Nanobody variants against the molecular chaperone Tir

The target is a bacterial protein, the molecular chaperone Tir, possibly just one domain of it. The site consists mostly of beta strands and nearby loops. All structures and binding effects described here are computed, and none has been measured.

Target sequence: MEMFDGFISAIASEFKIRFHKDMQGSYTTNIEFDNNRSQEVLITLSKDEAGDRIINYYSIVGRLRKDLAELYKYCLQLNTTLDYGALALLDDTLILRNSILLRDCDPVRFMKSLSFIAAKADELEEVLIKENIY

Starting nanobody: QVQLQESGGGLVQAGGSLRLSCAASGTDDVVQRFGWYRQAPGKERELVAGIDLLGIPTYADSVKSRFTISRDNAKNTVYLQMNSLKPEDTAVYYCAARVSSSYYTDYWGQGTQVTVSS

Structure prediction before any mutation:
């Protein structure tokens, strides 16, 4: 708990980013882009099978309204091009997510991947969800 | 406008079990997070359990190992399995949800009464 909160605090101070901690102990942040767009990233702590603490962070791309094999294939193929994270489907909800061991986490590395996750999720929401290409 | 409807409350003897359900309707947005909260007479509302979109749960210490939270994303529904109930679990249980378009704002249900008798 304190190590995770301390890490988030360090990120907030170093990168001048605001995080909101909910009553459940998870964090959210809103990443702003130059075009007045923004994208929320959710940050949650869990334990792996060995009991090691994992930072999970993800951004919601959107809810898919169609069950299309071609769309799922496209998303899997997109994963090979992503610098950080991976697209995942939770029932009909498409997310872009990453995870890292808390003890291995470096603030600069974390922020690069978090920023990428936010920007890519925003881009894909526009292309895949709002433009309804699939 | 998001609407939350709790069900499954009632009267149960100590040591018994109840399963609460809460369905979110009135939105096409993704429910990012569900929470169950409770409020006993004369006490402040407290978090009982929460679950995020990834299915990662959070529990209050007082209910760990006895309660299990789960969700069905396709149905926009959260569940709370309450085992080994104690009289001190007696409260009104509220469902809360945050959807993708609401930033930090939660929507709340009307609550369902859980009464545990000795």
């Amino acid at each position: 708990m304190e190590m995770f909160d301390g890490f988030i605090s360090a990120i907030a101070s170093e990168f001048k980013i605001r995080f909101h901690k909910d009553m459940q102990g998870s964090y959210t942040t809103n990443i702003e882009f130059d075009n007045n767009r923004s994208q929320e990233v959710l940050i949650t702590l869990s334990k792996d099978e060995a009991g090691d603490r994992i930072i999970n962070y993800y951004s919601i791309v959107g809810r898919l309204r169609k069950d299309l094999a071609e769309l799922y294939k496209y998303c899997l193929q997109l994963n090979t091009t992503l610098d950080y994270g991976a697209l995942a489907l939770l029932d009909d909800t498409l997310i872009l997510r990453n995870s890292i061991l808390l003890r291995d986490c470096d603030p600069v590395r974390f922020m690069k991947s978090l920023s990428f996750i936010a920007a890519k999720a925003d881009e894909l929401e526009e292309v895949l969800i709002k433009e309804n290409i699939y | 406008q998001v609407q939350l409807q709790e069900s499954g409350g009632g009267l149960v003897q100590a040591g018994g079990s109840l399963r609460l359900s809460c369905a979110a309707s009135g939105t096409d947005d993704v429910v990012q997070r569900f929470g169950w909260y409770r409020q006993a007479p004369g006490k402040e509302r407290e978090l009982v359990a929460g679950i995020d979109l990834l299915g990662i749960p959070t529990y209050a210490d007082s209910v760990k190992s006895r309660f299990t939270i789960s969700r069905d994303n396709a149905k926009n529904t959260v569940y709370l399995q309450m085992n080994s109930l104690k009289p001190e679990d007696t409260a009104v249980y509220y469902c809360a949800a945050r959807v993708s378009s609401s930033y930090y704002t939660d929507y709340w249900g009307q609550g369902t009464q859980v009464t545990v008798s000795s």

Residues are numbered sequentially along each chain, without an antibody numbering scheme. Every substitution is in the binder, and each variant is built on and compared with the best so far, called the working design.

Is the binder predicted to bind better with R33L? In CDR1, R33 lies against target D22 and Q24, forming a salt bridge with D22.

Result: No, about the same, so the starting design stays. Leucine keeps the packing without the charge, suggesting that the salt bridge is dispensable here.

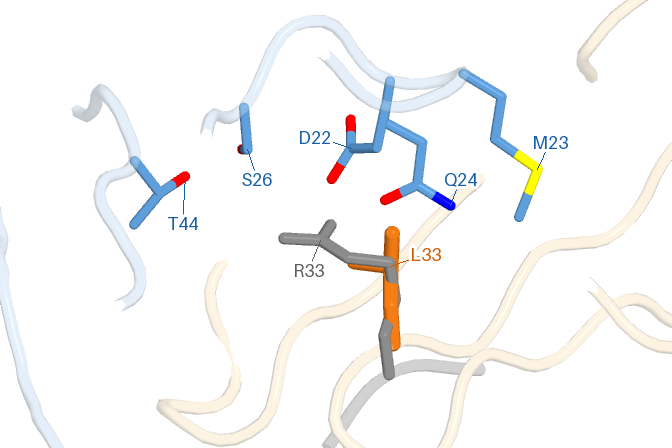
R33L near target D22 and Q24, with the old side chain gray, the new one orange and target residues blue. These views use one predicted model apiece and draw its polar contacts as dashes; the discussion ignores those that don't recur across predictions.

Would L53N/Y104S change predicted binding? L53 in CDR2 nestles against target Y58, I60 and L90, while Y104 in CDR3 touches target H20.

Result: Yes, it is far weaker, and the pair is dropped. No reliable pose emerges. Both substitutions replace hydrophobic surface with a small polar group, so either could be responsible.

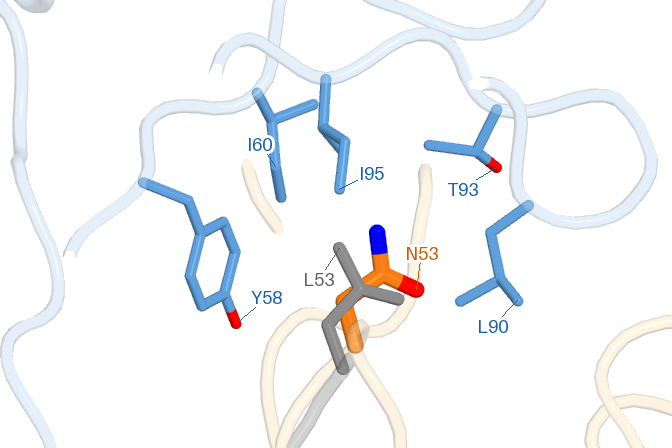
L53N beside target Y58, I60 and L90.

Does R33N/R98D retain less predicted affinity than the working design? R33 pairs with target D22, and R98 in CDR3 grazes target T28.

Result: Yes, it retains less and is discarded. Its pose is uncertain, but trading positive charge for negative may be unfavorable near the target's acidic D22 and E40.

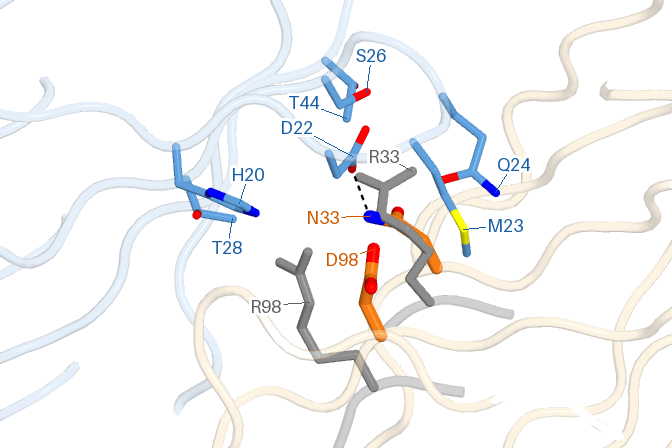
R33N/R98D with target D22, Q24 and T28.

Does S100R/D106Y improve modelled binding? Neither S100 nor D106, both in CDR3, touches the target consistently.

Result: Yes, greatly, and this becomes the working design. R100 lies against target I60, hydrogen bonds to its backbone and forms a salt bridge with target E125. Y106 packs against target M23 and hydrogen bonds to target D22. Binder R98 and Y104 also engage target T28. The longer side chains probably extend the interface, though their separate shares are unknown.

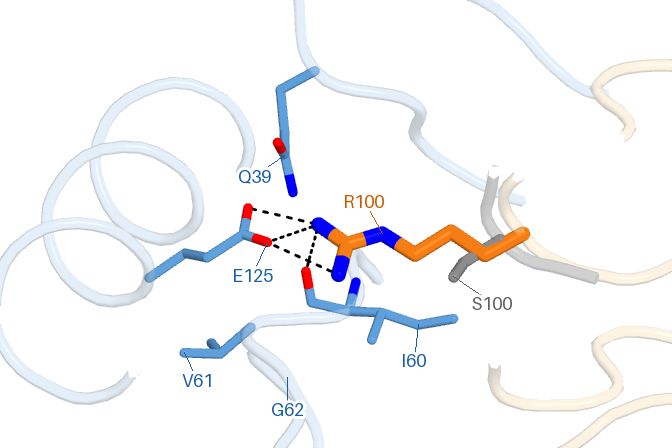
S100R near target I60 and E125.

Would F34V/S101N make a difference to predicted binding? F34 in CDR1 hydrogen bonds to target Q24 through its backbone, and S101 in CDR3 has no lasting contact.

Result: Yes, it is stronger, and both substitutions are carried forward. Their own contacts are unchanged, but binder R33 gains hydrogen bonds to target T28 and the Y27 backbone, plus packing against L42. The benefit may therefore be indirect.

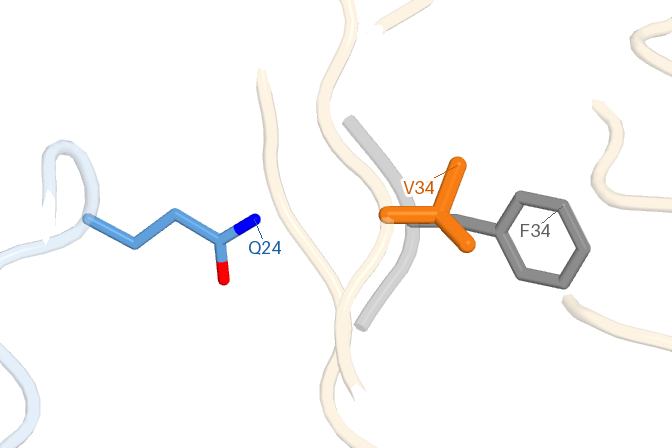
F34V beside target Q24.

Does R100I/Y106R hold less computed affinity? R100 engages target I60 and E125, and Y106 contacts target D22 and M23.

Result: Yes, far less, so it is set aside. No dependable pose is found. Isoleucine cannot pair with E125, and arginine may cover M23 less well than an aromatic ring does.

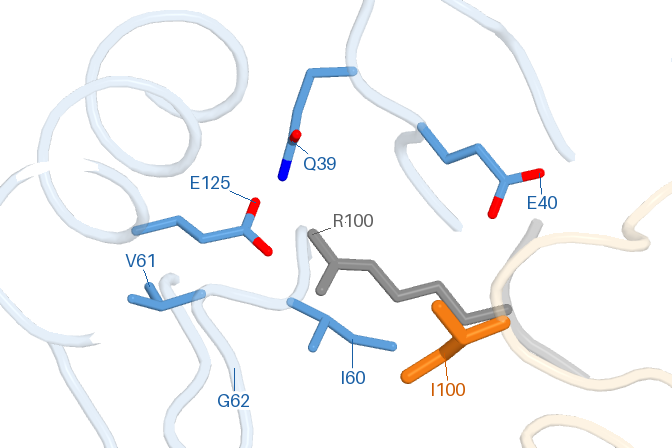
R100I laid onto the earlier design's pose, near target I60 and E125.

Is binding expected to improve with L54I? L54 in CDR2 rests on target N56 and Y58.

Result: Yes, it improves, and I54 joins the working design. Isoleucine touches the same residues, so the contacts do not explain the gain. Its branching near the backbone might fit the surface better or steady the loop.

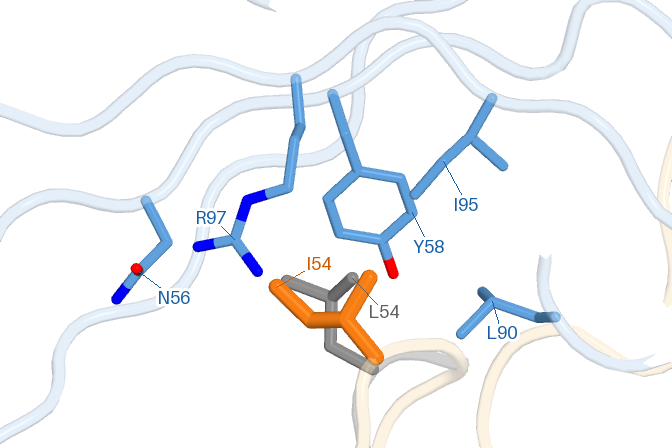
L54I against target N56 and Y58.

Would L53I alter modelled binding? L53 sits against target Y58, I60 and L90.

Result: Yes, it becomes far weaker, and leucine stays. I53 keeps Y58 and I60 but loses L90. Elsewhere, binder V30 leaves target I60, and binder R98 loses its hydrogen bond to target T28. Since the two side chains are equally large and both hydrophobic, shape probably decides the fit.

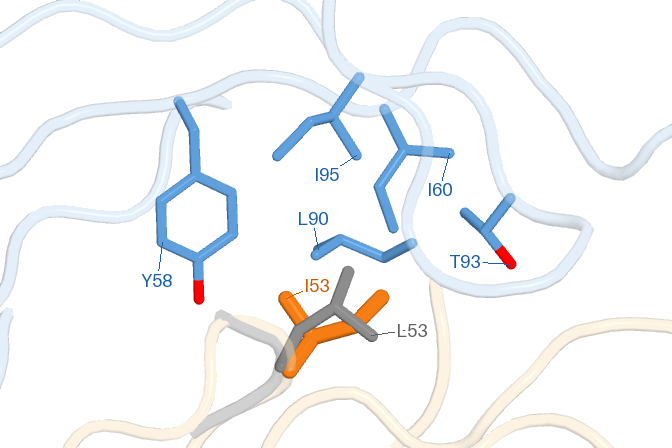
L53I among target Y58, I60 and L90.

Does G50N/I54W/I56L retain less predicted affinity? Within CDR2, G50 skims target Q24, I54 meets target N56 and Y58, and I56 lies on target T44, S46 and N56.

Result: Yes, much less, and the variant is dropped. It has no trustworthy pose. Added bulk at 50 or 54 could crowd the loop, but no single substitution can be blamed.

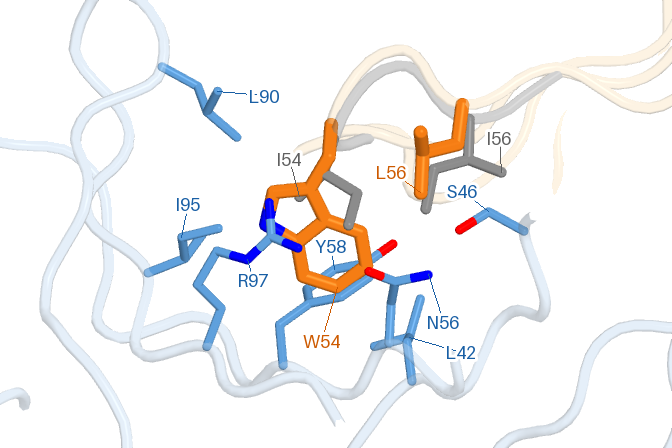
I54W/I56L laid onto the earlier design's pose, near target S46, N56 and Y58.

Is the binder predicted to do better with I51P/L53K/R100Y? I51 in CDR2 hardly reaches target Q24, L53 covers the patch around target Y58, and R100 contacts target I60 and E125.

Result: No, far worse, and none is kept. The pose is unresolved. Proline could distort the backbone, lysine brings charge to a hydrophobic patch, and tyrosine cannot form the salt bridge.

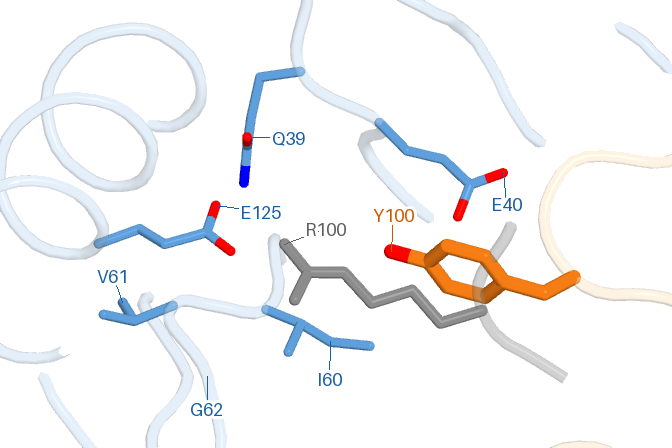
R100Y laid onto the earlier design's pose, near target I60 and E125.

Would I51M/I54Q shift predicted binding? I51 only brushes target Q24, while I54 packs against target N56 and Y58.

Result: Yes, it is much weaker, so both isoleucines stay. With no reliable pose, the cause is open. Polar glutamine may suit the Y58 ring poorly, or methionine may disturb the loop's support.

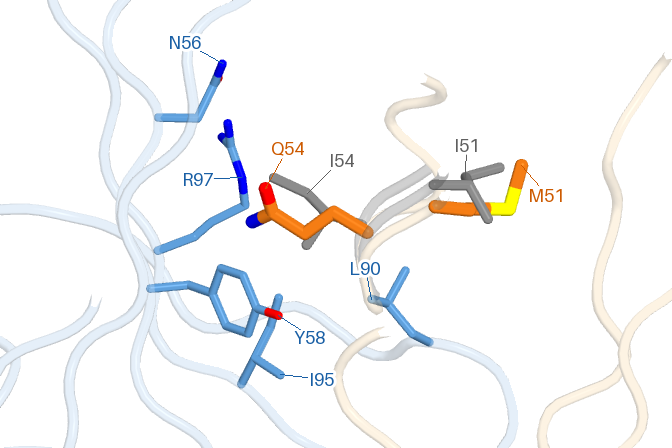
I51M/I54Q with target N56 and Y58.

Does G35K/R98V/Y104L have less modelled affinity? G35, at the end of CDR1, is marginally in contact with target Q24. R98 hydrogen bonds to target T28 and pairs with E40, and Y104 rests on target H20 and T28.

Result: Yes, far less, and it is discarded. No convincing pose emerges. Valine cannot make arginine's polar contacts, leucine lacks tyrosine's flat ring, and lysine may not fit in glycine's place. Any of these could contribute.

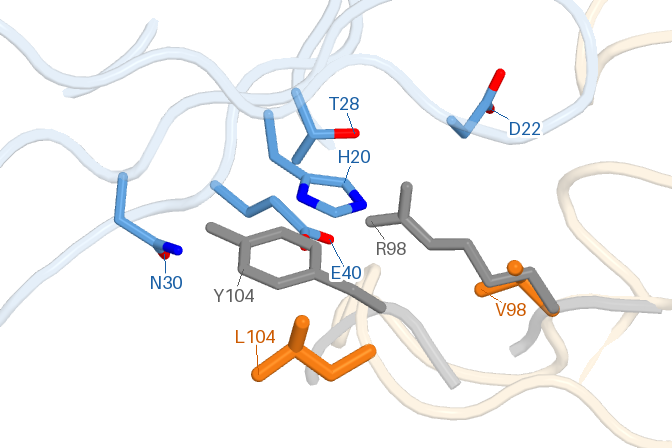
R98V/Y104L laid onto the earlier design's pose, near target H20, T28 and E40.

Does V30I give better predicted binding? V30 in CDR1 touches target I60, R63 and T93.

Result: No, about the same, so valine stays. Isoleucine keeps those partners and also reaches target G62. There seems to be room for an extra carbon, but little reward for it.

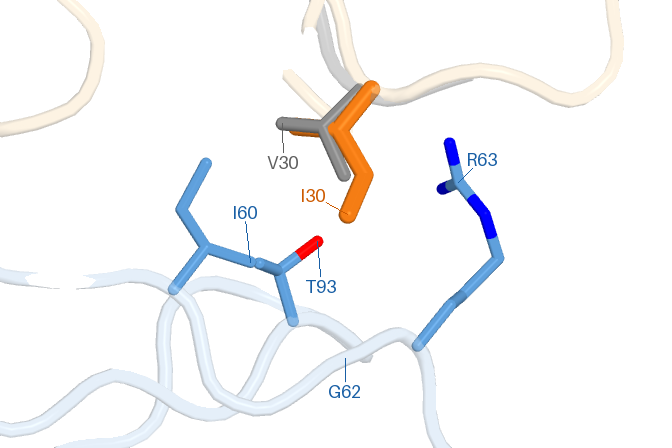
V30I among target I60, G62, R63 and T93.

Would I56V make computed binding any different? I56 lies across target T44, S46 and N56.

Result: No, essentially no different, and the working design is unchanged. Valine keeps T44 and S46 but loses N56, suggesting that this contact adds little.

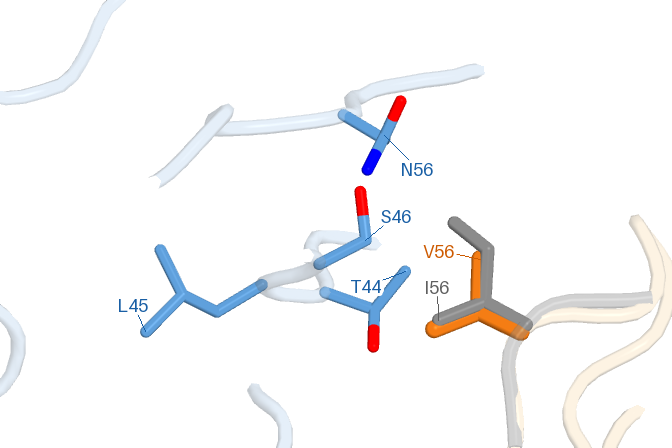
I56V beside target T44, S46 and N56.

Does R33L/V34F/T58V retain less predicted affinity? R33 now forms a salt bridge with target D22, packs against S26 and L42, and hydrogen bonds to T28 and the backbones of Y27 and I43. The V34 backbone bonds to target Q24, which T58 in CDR2 scarcely touches.

Result: No, it holds more and becomes the working design. L33 keeps only packing against D22, while F34 and V58 just graze Q24. Binder L53 gains a backbone hydrogen bond to target Y58, but binder R98 loses its salt bridge with target E40. The contacts do not readily explain the gain. Burying arginine may have cost more than its bonds repaid, though no substitution is isolated here.

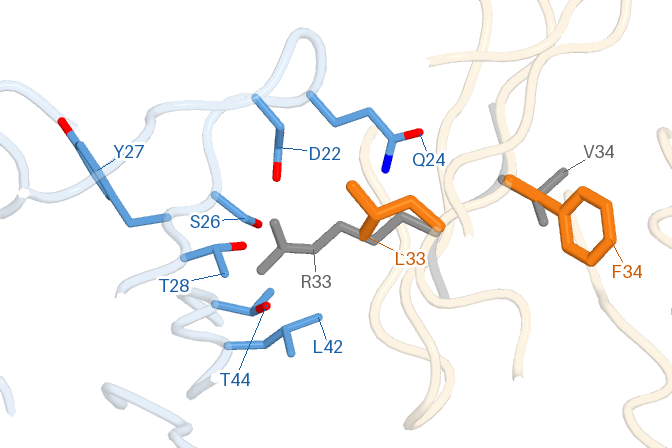
R33L/V34F near target D22, Q24 and T28.

Is binding predicted to be better with F34I/D52Q/L53H? F34 lightly touches target Q24, D52 in CDR2 hydrogen bonds to target T44 and Y58, and L53 contacts target Y58, I60 and L90.

Result: No, far worse, and the variant is dropped. Its pose is uncertain. The longer glutamine may misplace the hydrogen bonds, and histidine may fit leucine's hydrophobic site poorly.

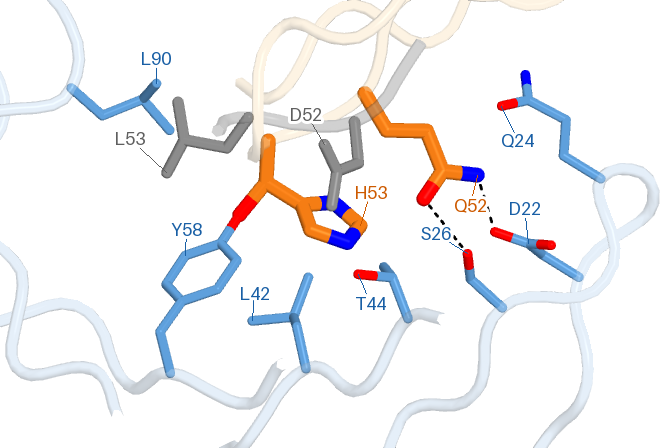
D52Q/L53H near target T44, Y58 and L90.

The best design overall carries R33L/L54I/T58V/S100R/S101N/D106Y, with position 34 back to phenylalanine. Its modelled interface is confident, and it is predicted to bind far better than the start.

Final nanobody: QVQLQESGGGLVQAGGSLRLSCAASGTDDVVQLFGWYRQAPGKERELVAGIDLIGIPVYADSVKSRFTISRDNAKNTVYLQMNSLKPEDTAVYYCAARVRNSYYTYYWGQGTQVTVSS

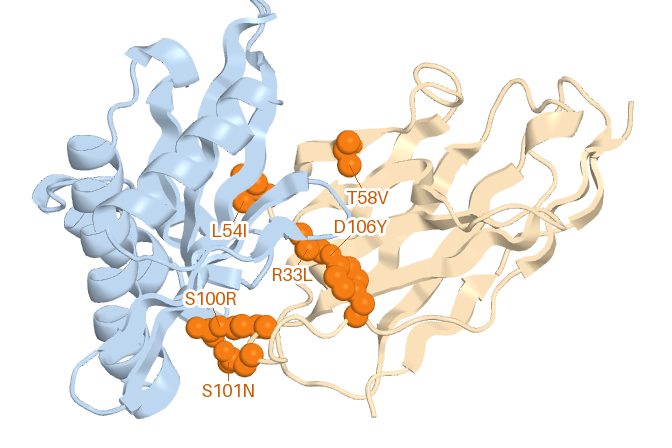
The final complex, with the target pale blue, the binder pale orange and side chains that differ from the start as orange spheres.

For this target, the predictions favor a closely fitted hydrophobic CDR2. Binder position 53 wants leucine against target Y58, I60 and L90, and even isoleucine fares far worse. Position 54 prefers isoleucine to leucine, while 30 and 56 accept either valine or isoleucine. Beside this patch, binder D52 supplies hydrogen bonds to target T44 and Y58.

In CDR3, the predictions favor long or aromatic side chains: R100 reaching target I60 and E125, Y106 on target M23, R98 at target T28, and Y104 on target H20 and T28. That evidence comes from combined substitutions, so individual contributions remain uncertain. Binder position 33 needs no salt bridge to target D22.

The predictions argue against replacing L53 and, less conclusively, against bulky or polar residues at 54, crowding at G35 or G50, and removing the CDR3 arginines and tyrosines. Throughout, a longer list of contacts is an unreliable guide to stronger predicted binding.